# A nanobody against the helical face of a HIT domain protein

A lone aspartate stands out on a helical surface made largely of alanines and other small, uncharged residues. This surface belongs to the target, a HIT domain-containing protein from Parvularcula, and the binder is a nanobody of 113 residues. All structures and binding effects here are computed estimates that only experiments could confirm.

Target sequence: MTDLSDWQLDARLAAEAKSAAELELCRILLRDEHRFPWVVLVPRRANLSESFDLNDPDRALLWGEVDAVAAALKAVTGAAKINIAAFGNMVPQLHIHIVARSPEDPAWPGSAVGWATPEPYSSAPSFWADLLACLNLSER

Starting nanobody: DVQLQASGGGSVQAGGSLRLSCVASQNNINFKAEGWYRQVPGSQRERVALIVKENKRYAGSVEGRFTISRDNAKNSIYLQMNNLKPEDSAVYYCRAFDKKLYWGQGTQVTVSS

This is the structural model for those sequences.
């Protein structure tokens, strides 16, 4: 199934991203927060707030893409753990956080999501280029 | 499942060199990311080298001294370690990724003063 003509990325998610790339279903957003290697997956289907709103094939594709990105992120960062979370209390458009974590990061052992005001990158992080190469993707 | 076999560790005096090898059990695997990690007891594993396509990344502490390389014909990756220092002493592990993460069992490197 191709993108619906009326899908749009929520402006608040776009504003928080430094870069983006496209999977089959999801747009991958590089969260503009230098303290954590952090991406956000947004399925490109209109009118989604919950993952269970997807039909069965798209829900399987979503979690397949989440798993693939999470494993690749761990591989390229060397992170001790990956956190996967969906909230949506402020931005209801369905989006999945994938965050590389280590005991040295400033939010450990708590959540990076909601921990502090984001601090932008001064330059593109090398993990992003490595992640895209690993997934055979190009920047949007 | 793919098995990774790391080898080439040993004892060496400071300033010496070692070459680590990591061979995958299946010949036709196209790994998307491969790397070398090291661990001292009581610490987390740290990445020392990564190769993704043609891009090579190194930890700052080993840059200029270590070189990661790949030989697809031998289904292997290597870590050439030059000008070794006592702080390089650790168990070295290879890691590979295609759709899953695979680890080698590790090989001990000991650098004496």
């Amino acid at each position: 199934m191709t993108d619906l003509s009326d899908w749009q990325l929520d402006a608040r998610l776009a504003a928080e991203a430094k870069s983006a790339a496209e999977l089959e279903l999801c747009r991958i957003l590089l969260r503009d927060e230098h303290r954590f290697p952090w991406v956000v997956l947004v399925p490109r289907r209109a009118n989604l707030s919950e993952s269970f709103d997807l039909n069965d094939p798209d829900r399987a594709l979503l979690w397949g893409e989440v798993d693939a990105v999470a494993a690749a992120l761990k591989a390229v960062t060397g992170a001790a753990k990956i956190n996967i979370a969906a909230f949506g209390n402020m931005v209801p458009q369905l989006h999945i956080h994938i965050v590389a974590r280590s005991p040295e990061d400033p939010a450990w052992p708590g959540s990076a999501v909601g921990w502090a005001t984001p601090e932008p990158y001064s330059s593109a992080p090398s993990f992003w280029a490595d992640l895209l190469a690993c997934l055979n993707l190009s920047e949007r | 499942d793919v098995q990774l076999q790391a080898s080439g560790g040993g004892s060496v005096q400071a300033g010496g060199s070692l070459r680590l090898s990591c061979v995958a059990s299946q010949n036709n695997i196209n790994f998307k990311a491969e790397g070398w990690y090291r661990q001292v007891p009581g610490s987390q594993r740290e990445r020392v080298a990564l190769i993704v396509k043609e891009n090579k990344r190194y930890a700052g502490s080993v840059e200029g001294r270590f070189t990661i390389s790949r030989d697809n014909a031998k289904n292997s990756i290597y870590l050439q370690m030059n000008n070794l220092k006592p702080e390089d002493s650790a168990v070295y592990y290879c890691r590979a990724f295609d759709k899953k993460l695979y680890w080698g069992q590790g090989t001990q490197v000991t650098v004496s003063s």

Numbering runs sequentially along each chain and follows no antibody scheme. In the starting model the aspartate, target D130, forms a salt bridge with R57 in the binder's CDR2. Binder L50, V52 and K53 lie along target V76, A133 and C134, while F97 and L101 of CDR3 cover the helix around target A75. Each variant is made from the best design so far.

## CDR2 and its neighboring loops

The mutation K56L replaces a CDR2 lysine that has no lasting contact with the target. The binder ends up with about the same predicted binding as before. Leucine makes no steady contact either, and the starting design is kept.

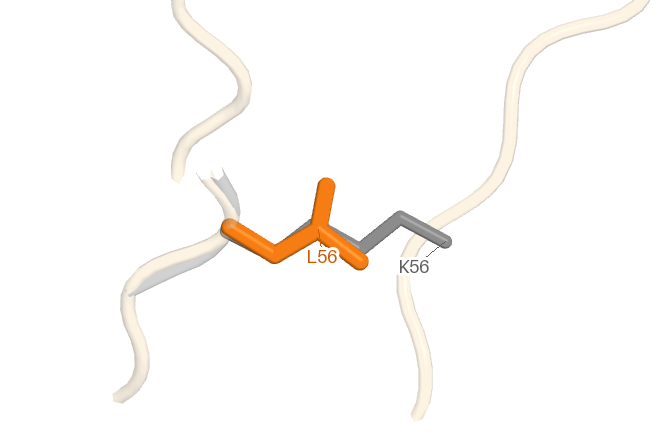
K56L is shown with the old side chain gray and the new one orange; target residues, blue in close-ups, are too distant to appear here. The close-ups each come from a single predicted structure, whose polar contacts are dashed; the text goes by what most predictions agree on, which may be fewer bonds.

L50V shortens the CDR2 leucine that rests against target V76. Carrying it, the binder is expected to attach far less firmly. No reliable bound arrangement emerges, but valine plausibly lacks the reach to maintain this hydrophobic contact.

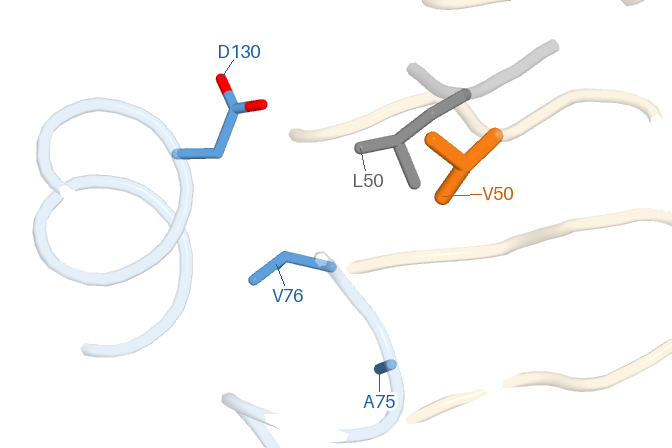
L50V is shown with target A75, V76 and D130.

N28G/N30D/L101D changes two CDR1 asparagines without steady target contacts, plus the CDR3 leucine lying against target K74 and A75. Relative to the best design so far, predicted binding is impaired, and the binder's placement is uncertain. Aspartate at 101 may forfeit useful nonpolar packing despite the nearby lysine, although the three mutations cannot be judged separately.

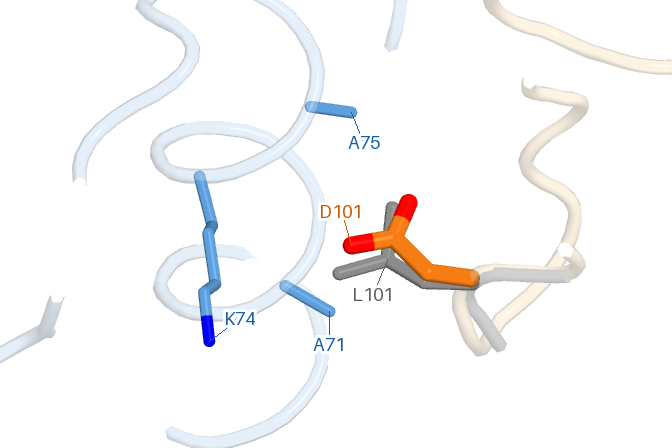
L101D is overlaid on the earlier design's pose, beside target A71, K74 and A75.

V52L/K53G/L101I alters that same CDR3 leucine and two CDR2 residues. Binder V52 nestles among target D130, A133 and C134, while K53 touches A133 and hydrogen-bonds to N136. The binder ends up binding far worse in the prediction, with no dependable pose. Reshaping two aliphatic side chains while deleting the lysine's may disturb the fit on both helices.

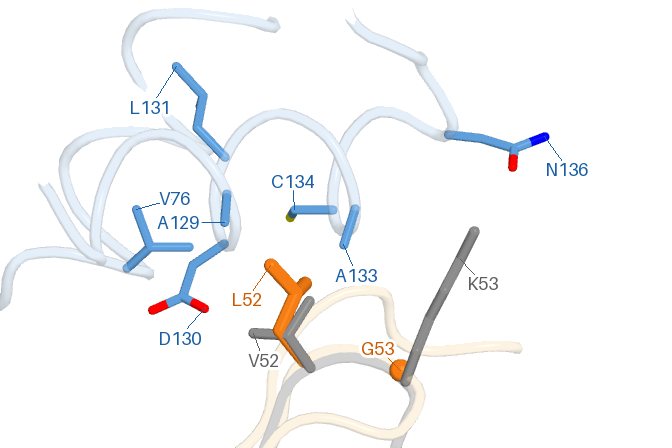
V52L and K53G are overlaid on the earlier pose, near target D130, A133, C134 and N136.

V52Y/R57N/L101F puts aromatic rings at the binder positions facing target A133 and A75, and replaces the arginine paired with target D130. This variant is predicted to attach far less firmly. Its contacts cannot be assigned with confidence, but crowding and loss of the charge pair are both plausible causes.

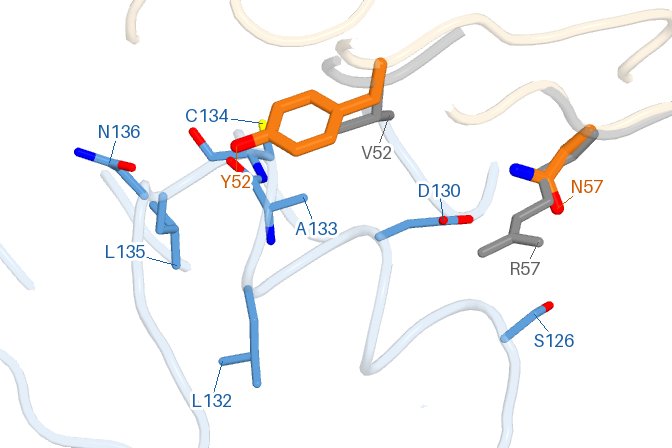
V52Y and R57N are overlaid on the earlier pose, near target S126, D130, A133 and C134.

L50T/N55S/F97R changes the leucine on target V76, a CDR2 asparagine that grazes D130, and the phenylalanine covering target A71, A72, A75 and C134. Computed binding is severely impaired, and no convincing complex forms. Threonine and arginine probably suit these nonpolar surfaces poorly, though no single mutation can be blamed.

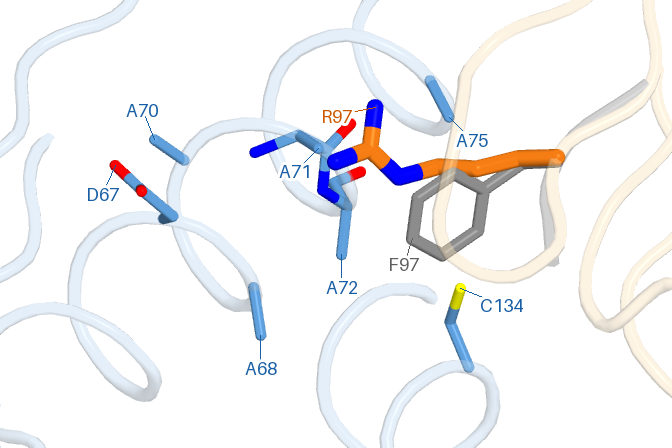
F97R is overlaid on the earlier pose, near target A71, A72, A75 and C134.

L50Y exchanges the leucine against target V76 for a larger, aromatic residue. Predicted binding ends up far worse, and the pose is unresolved. Since the smaller valine also fares badly, the position seems to need leucine's particular size and shape.

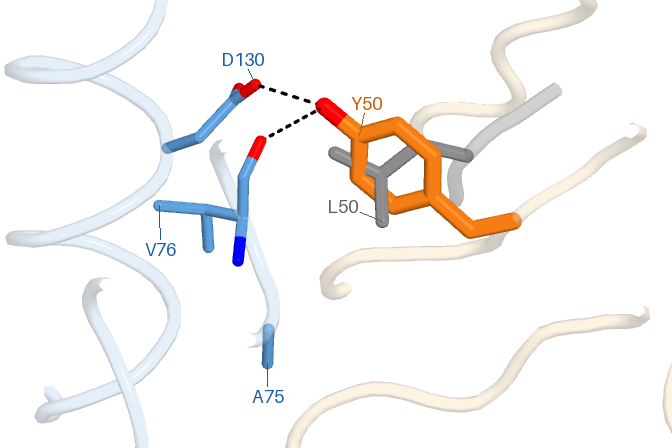
L50Y is shown with target A75, V76 and D130.

## The CDR1 margin

E34A removes a negative charge from a CDR1 position that has no steady target contact. Carrying it, the binder is predicted to attach far more firmly, and this becomes the best design so far.

The alanine makes no steady contact either. Elsewhere, framework Y37 and Q44 lose their contacts with target G78 and P103, respectively. Binder R95 gives up a hydrogen bond to the backbone of target K74 and sits near that lysine's like charge. These changes do not explain the gain. One possibility is that the glutamate is costly to shield from water as the proteins meet.

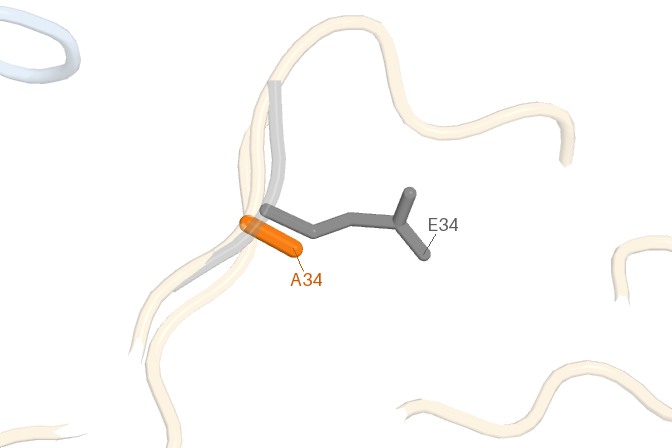
E34A is shown with no target residue near enough to draw.

## Across the two helices

With E34A in place, R57Y replaces the arginine that forms the salt bridge to target D130. Relative to the best design so far, modelled binding is greatly impaired. Tyrosine lies against D130 and hydrogen-bonds to it, and binder L101 gains contact with target A71. However, binder V52 loses A133 and C134, and K53 loses its bond to N136. A neutral hydrogen bond appears to be a poor substitute for a charge pair that may also position the loop.

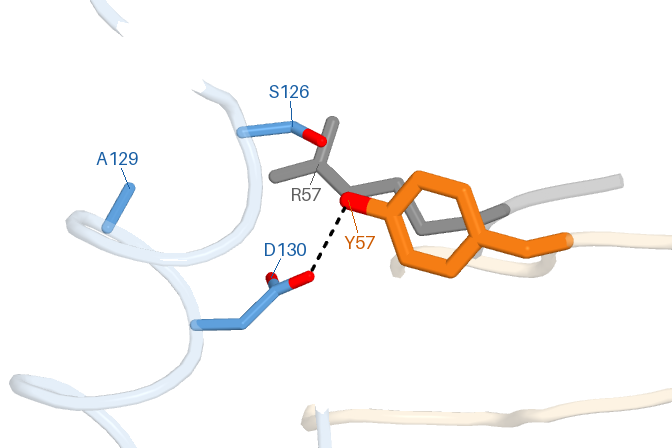
R57Y is shown with target S126, A129 and D130.

V52I adds one carbon to the valine seated among target D130, A133 and C134. The binder ends up with far worse predicted binding. Isoleucine keeps those neighbors and also reaches target V76, so lost contact is not the explanation. The space may be too tight to hold the extra bulk without strain.

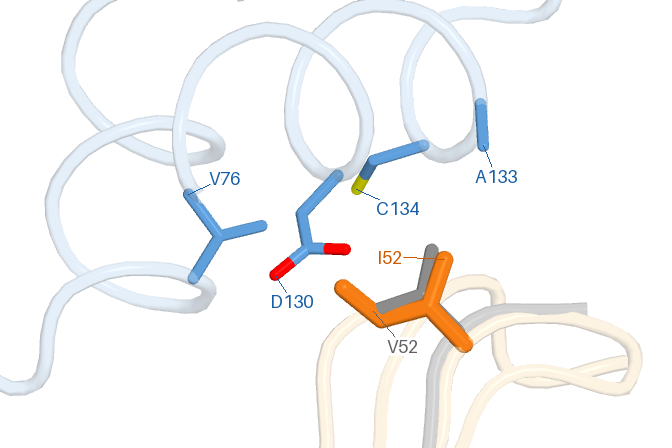
V52I is shown with target V76, D130, A133 and C134.

K53G, now alone, removes the side chain of the lysine that touches target A133 and hydrogen-bonds to N136. The binder is expected to attach less firmly. Glycine retains neither interaction, which likely explains the decline, and it may also loosen the loop.

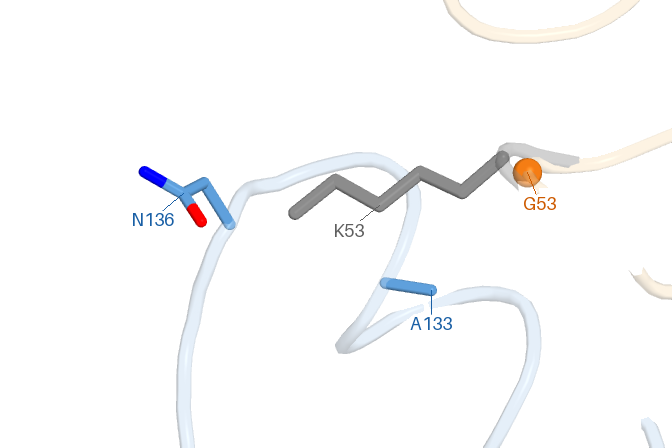
K53G is shown with target A133 and N136.

F97I substitutes a branched aliphatic side chain for the ring spanning target A71, A72, A75 and C134. Predicted binding is sharply impaired, with no trustworthy placement of the binder. Hydrophobicity alone seems insufficient here, and branching next to the backbone may fit poorly.

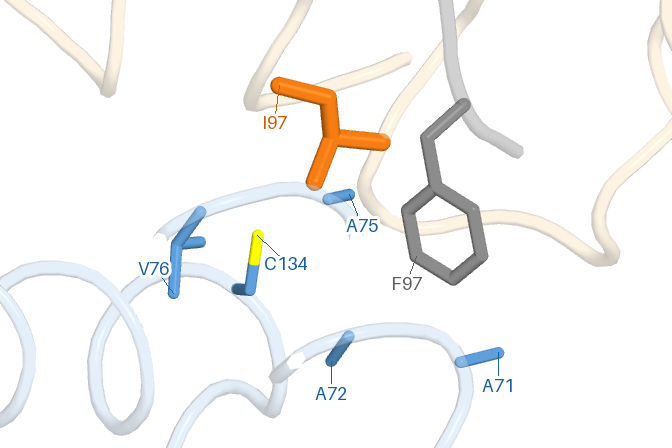
F97I is shown with target A71, A72, A75, V76 and C134.

## The CDR2 rim and the alanine patch

K56L returns, this time alongside E34A, again replacing a lysine with no lasting target contact. The binder ends up binding better in the prediction, and the mutation is carried forward. Leucine still has no steady partner, so contacts offer no explanation. Its earlier neutral result suggests an indirect effect that depends on the surrounding sequence.

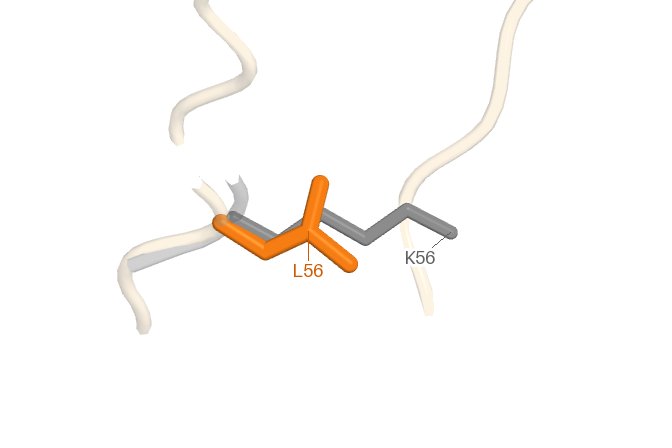
K56L is shown with no target residue within drawing distance.

L50K/V52Y/K53F rewrites the CDR2 stretch that meets target V76, D130, A133, C134 and N136. Carrying these mutations, the binder is predicted to attach far less firmly, and its position is uncertain. A charge beside V76 and two bulky rings could each disrupt the close fit.

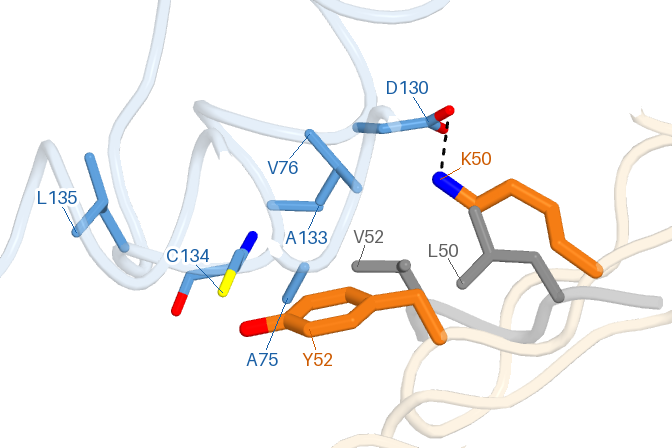
V52Y and L50K are shown near target V76, D130, A133 and C134.

K32V/F97Y/L101F changes a CDR1 lysine that only brushes target C134, together with the CDR3 pair covering target A71, A72, K74, A75 and C134. Computed binding is greatly impaired, and the model settles on no clear arrangement. The added hydroxyl at 97 or the ring at 101 may crowd the helix, but neither is tested alone.

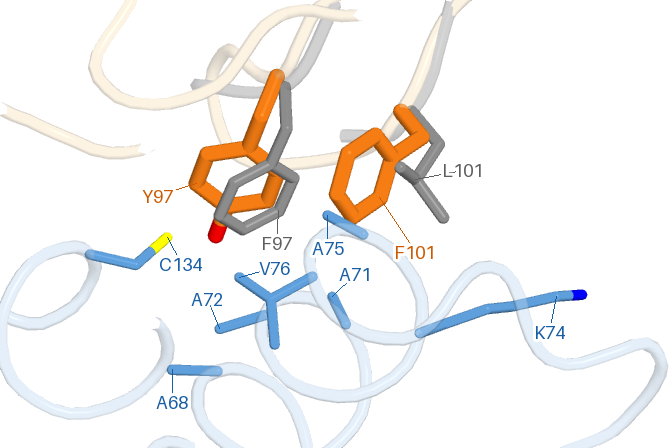
F97Y and L101F are overlaid on the earlier pose, near target A71, A72, K74 and A75.

N28G/N55L/F97L replaces a CDR1 asparagine without steady contacts, a CDR2 asparagine that now hydrogen-bonds to target D130, and the ring over target A71, A72, A75 and C134. The binder ends up with better predicted binding, and all three mutations are kept.

Binder G28 has no steady partner, and L55 rests against target D130, which V52 no longer touches. L97 keeps the alanine patch but lets go of C134. Leucine branches farther from the backbone than isoleucine and may therefore fit this patch more easily, although the gain cannot be credited to any one mutation.

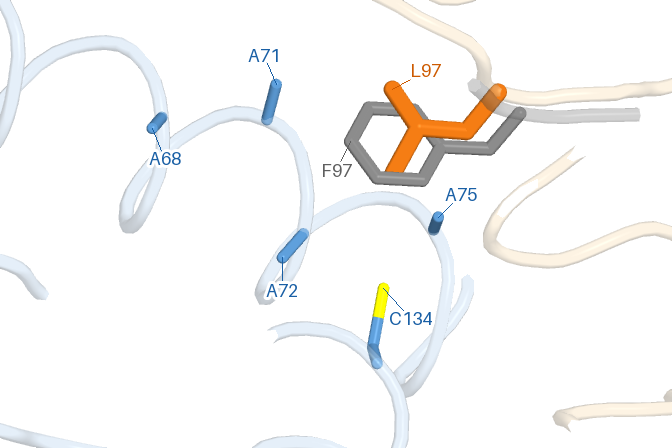
F97L is shown with target A68, A71, A72, A75 and C134.

## The interface as a whole

The best design overall carries N28G/E34A/N55L/K56L/F97L. It is predicted to bind far better than the starting nanobody, and its interface is modelled with confidence.

Final nanobody: DVQLQASGGGSVQAGGSLRLSCVASQNGINFKAAGWYRQVPGSQRERVALIVKELLRYAGSVEGRFTISRDNAKNSIYLQMNNLKPEDSAVYYCRALDKKLYWGQGTQVTVSS

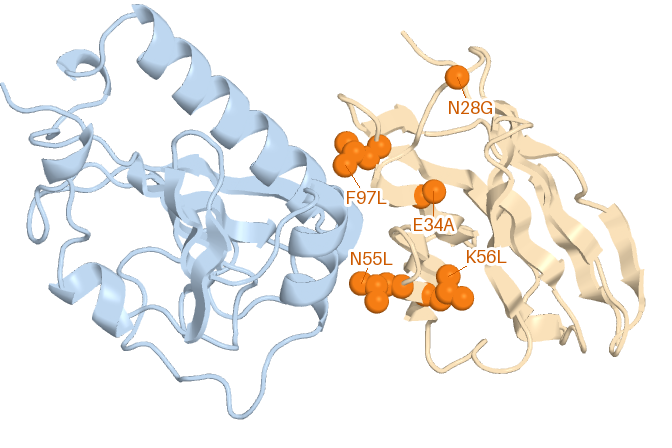
The final complex is shown with the target pale blue, the binder pale orange and side chains that differ from the start as orange spheres.

The predictions favor closely fitted aliphatic side chains on this target: binder L50 against target V76, V52 against A133 and C134, L97 over A71, A72 and A75, and L101 along K74 and A75. Polar contacts frame this core. Binder R57 pairs with target D130, with L55 alongside, K53 hydrogen-bonds to N136, and framework R47, never varied, bonds to the backbone of V76. Away from direct contact, the predictions prefer alanine to glutamate at binder position 34 and, in that setting, leucine to lysine at 56.

They disfavor resizing L50, enlarging V52 even slightly, placing isoleucine at 97, and giving up the interactions of K53 or R57. Combinations that bring charges or additional aromatic rings into the nonpolar core also fare poorly in the models.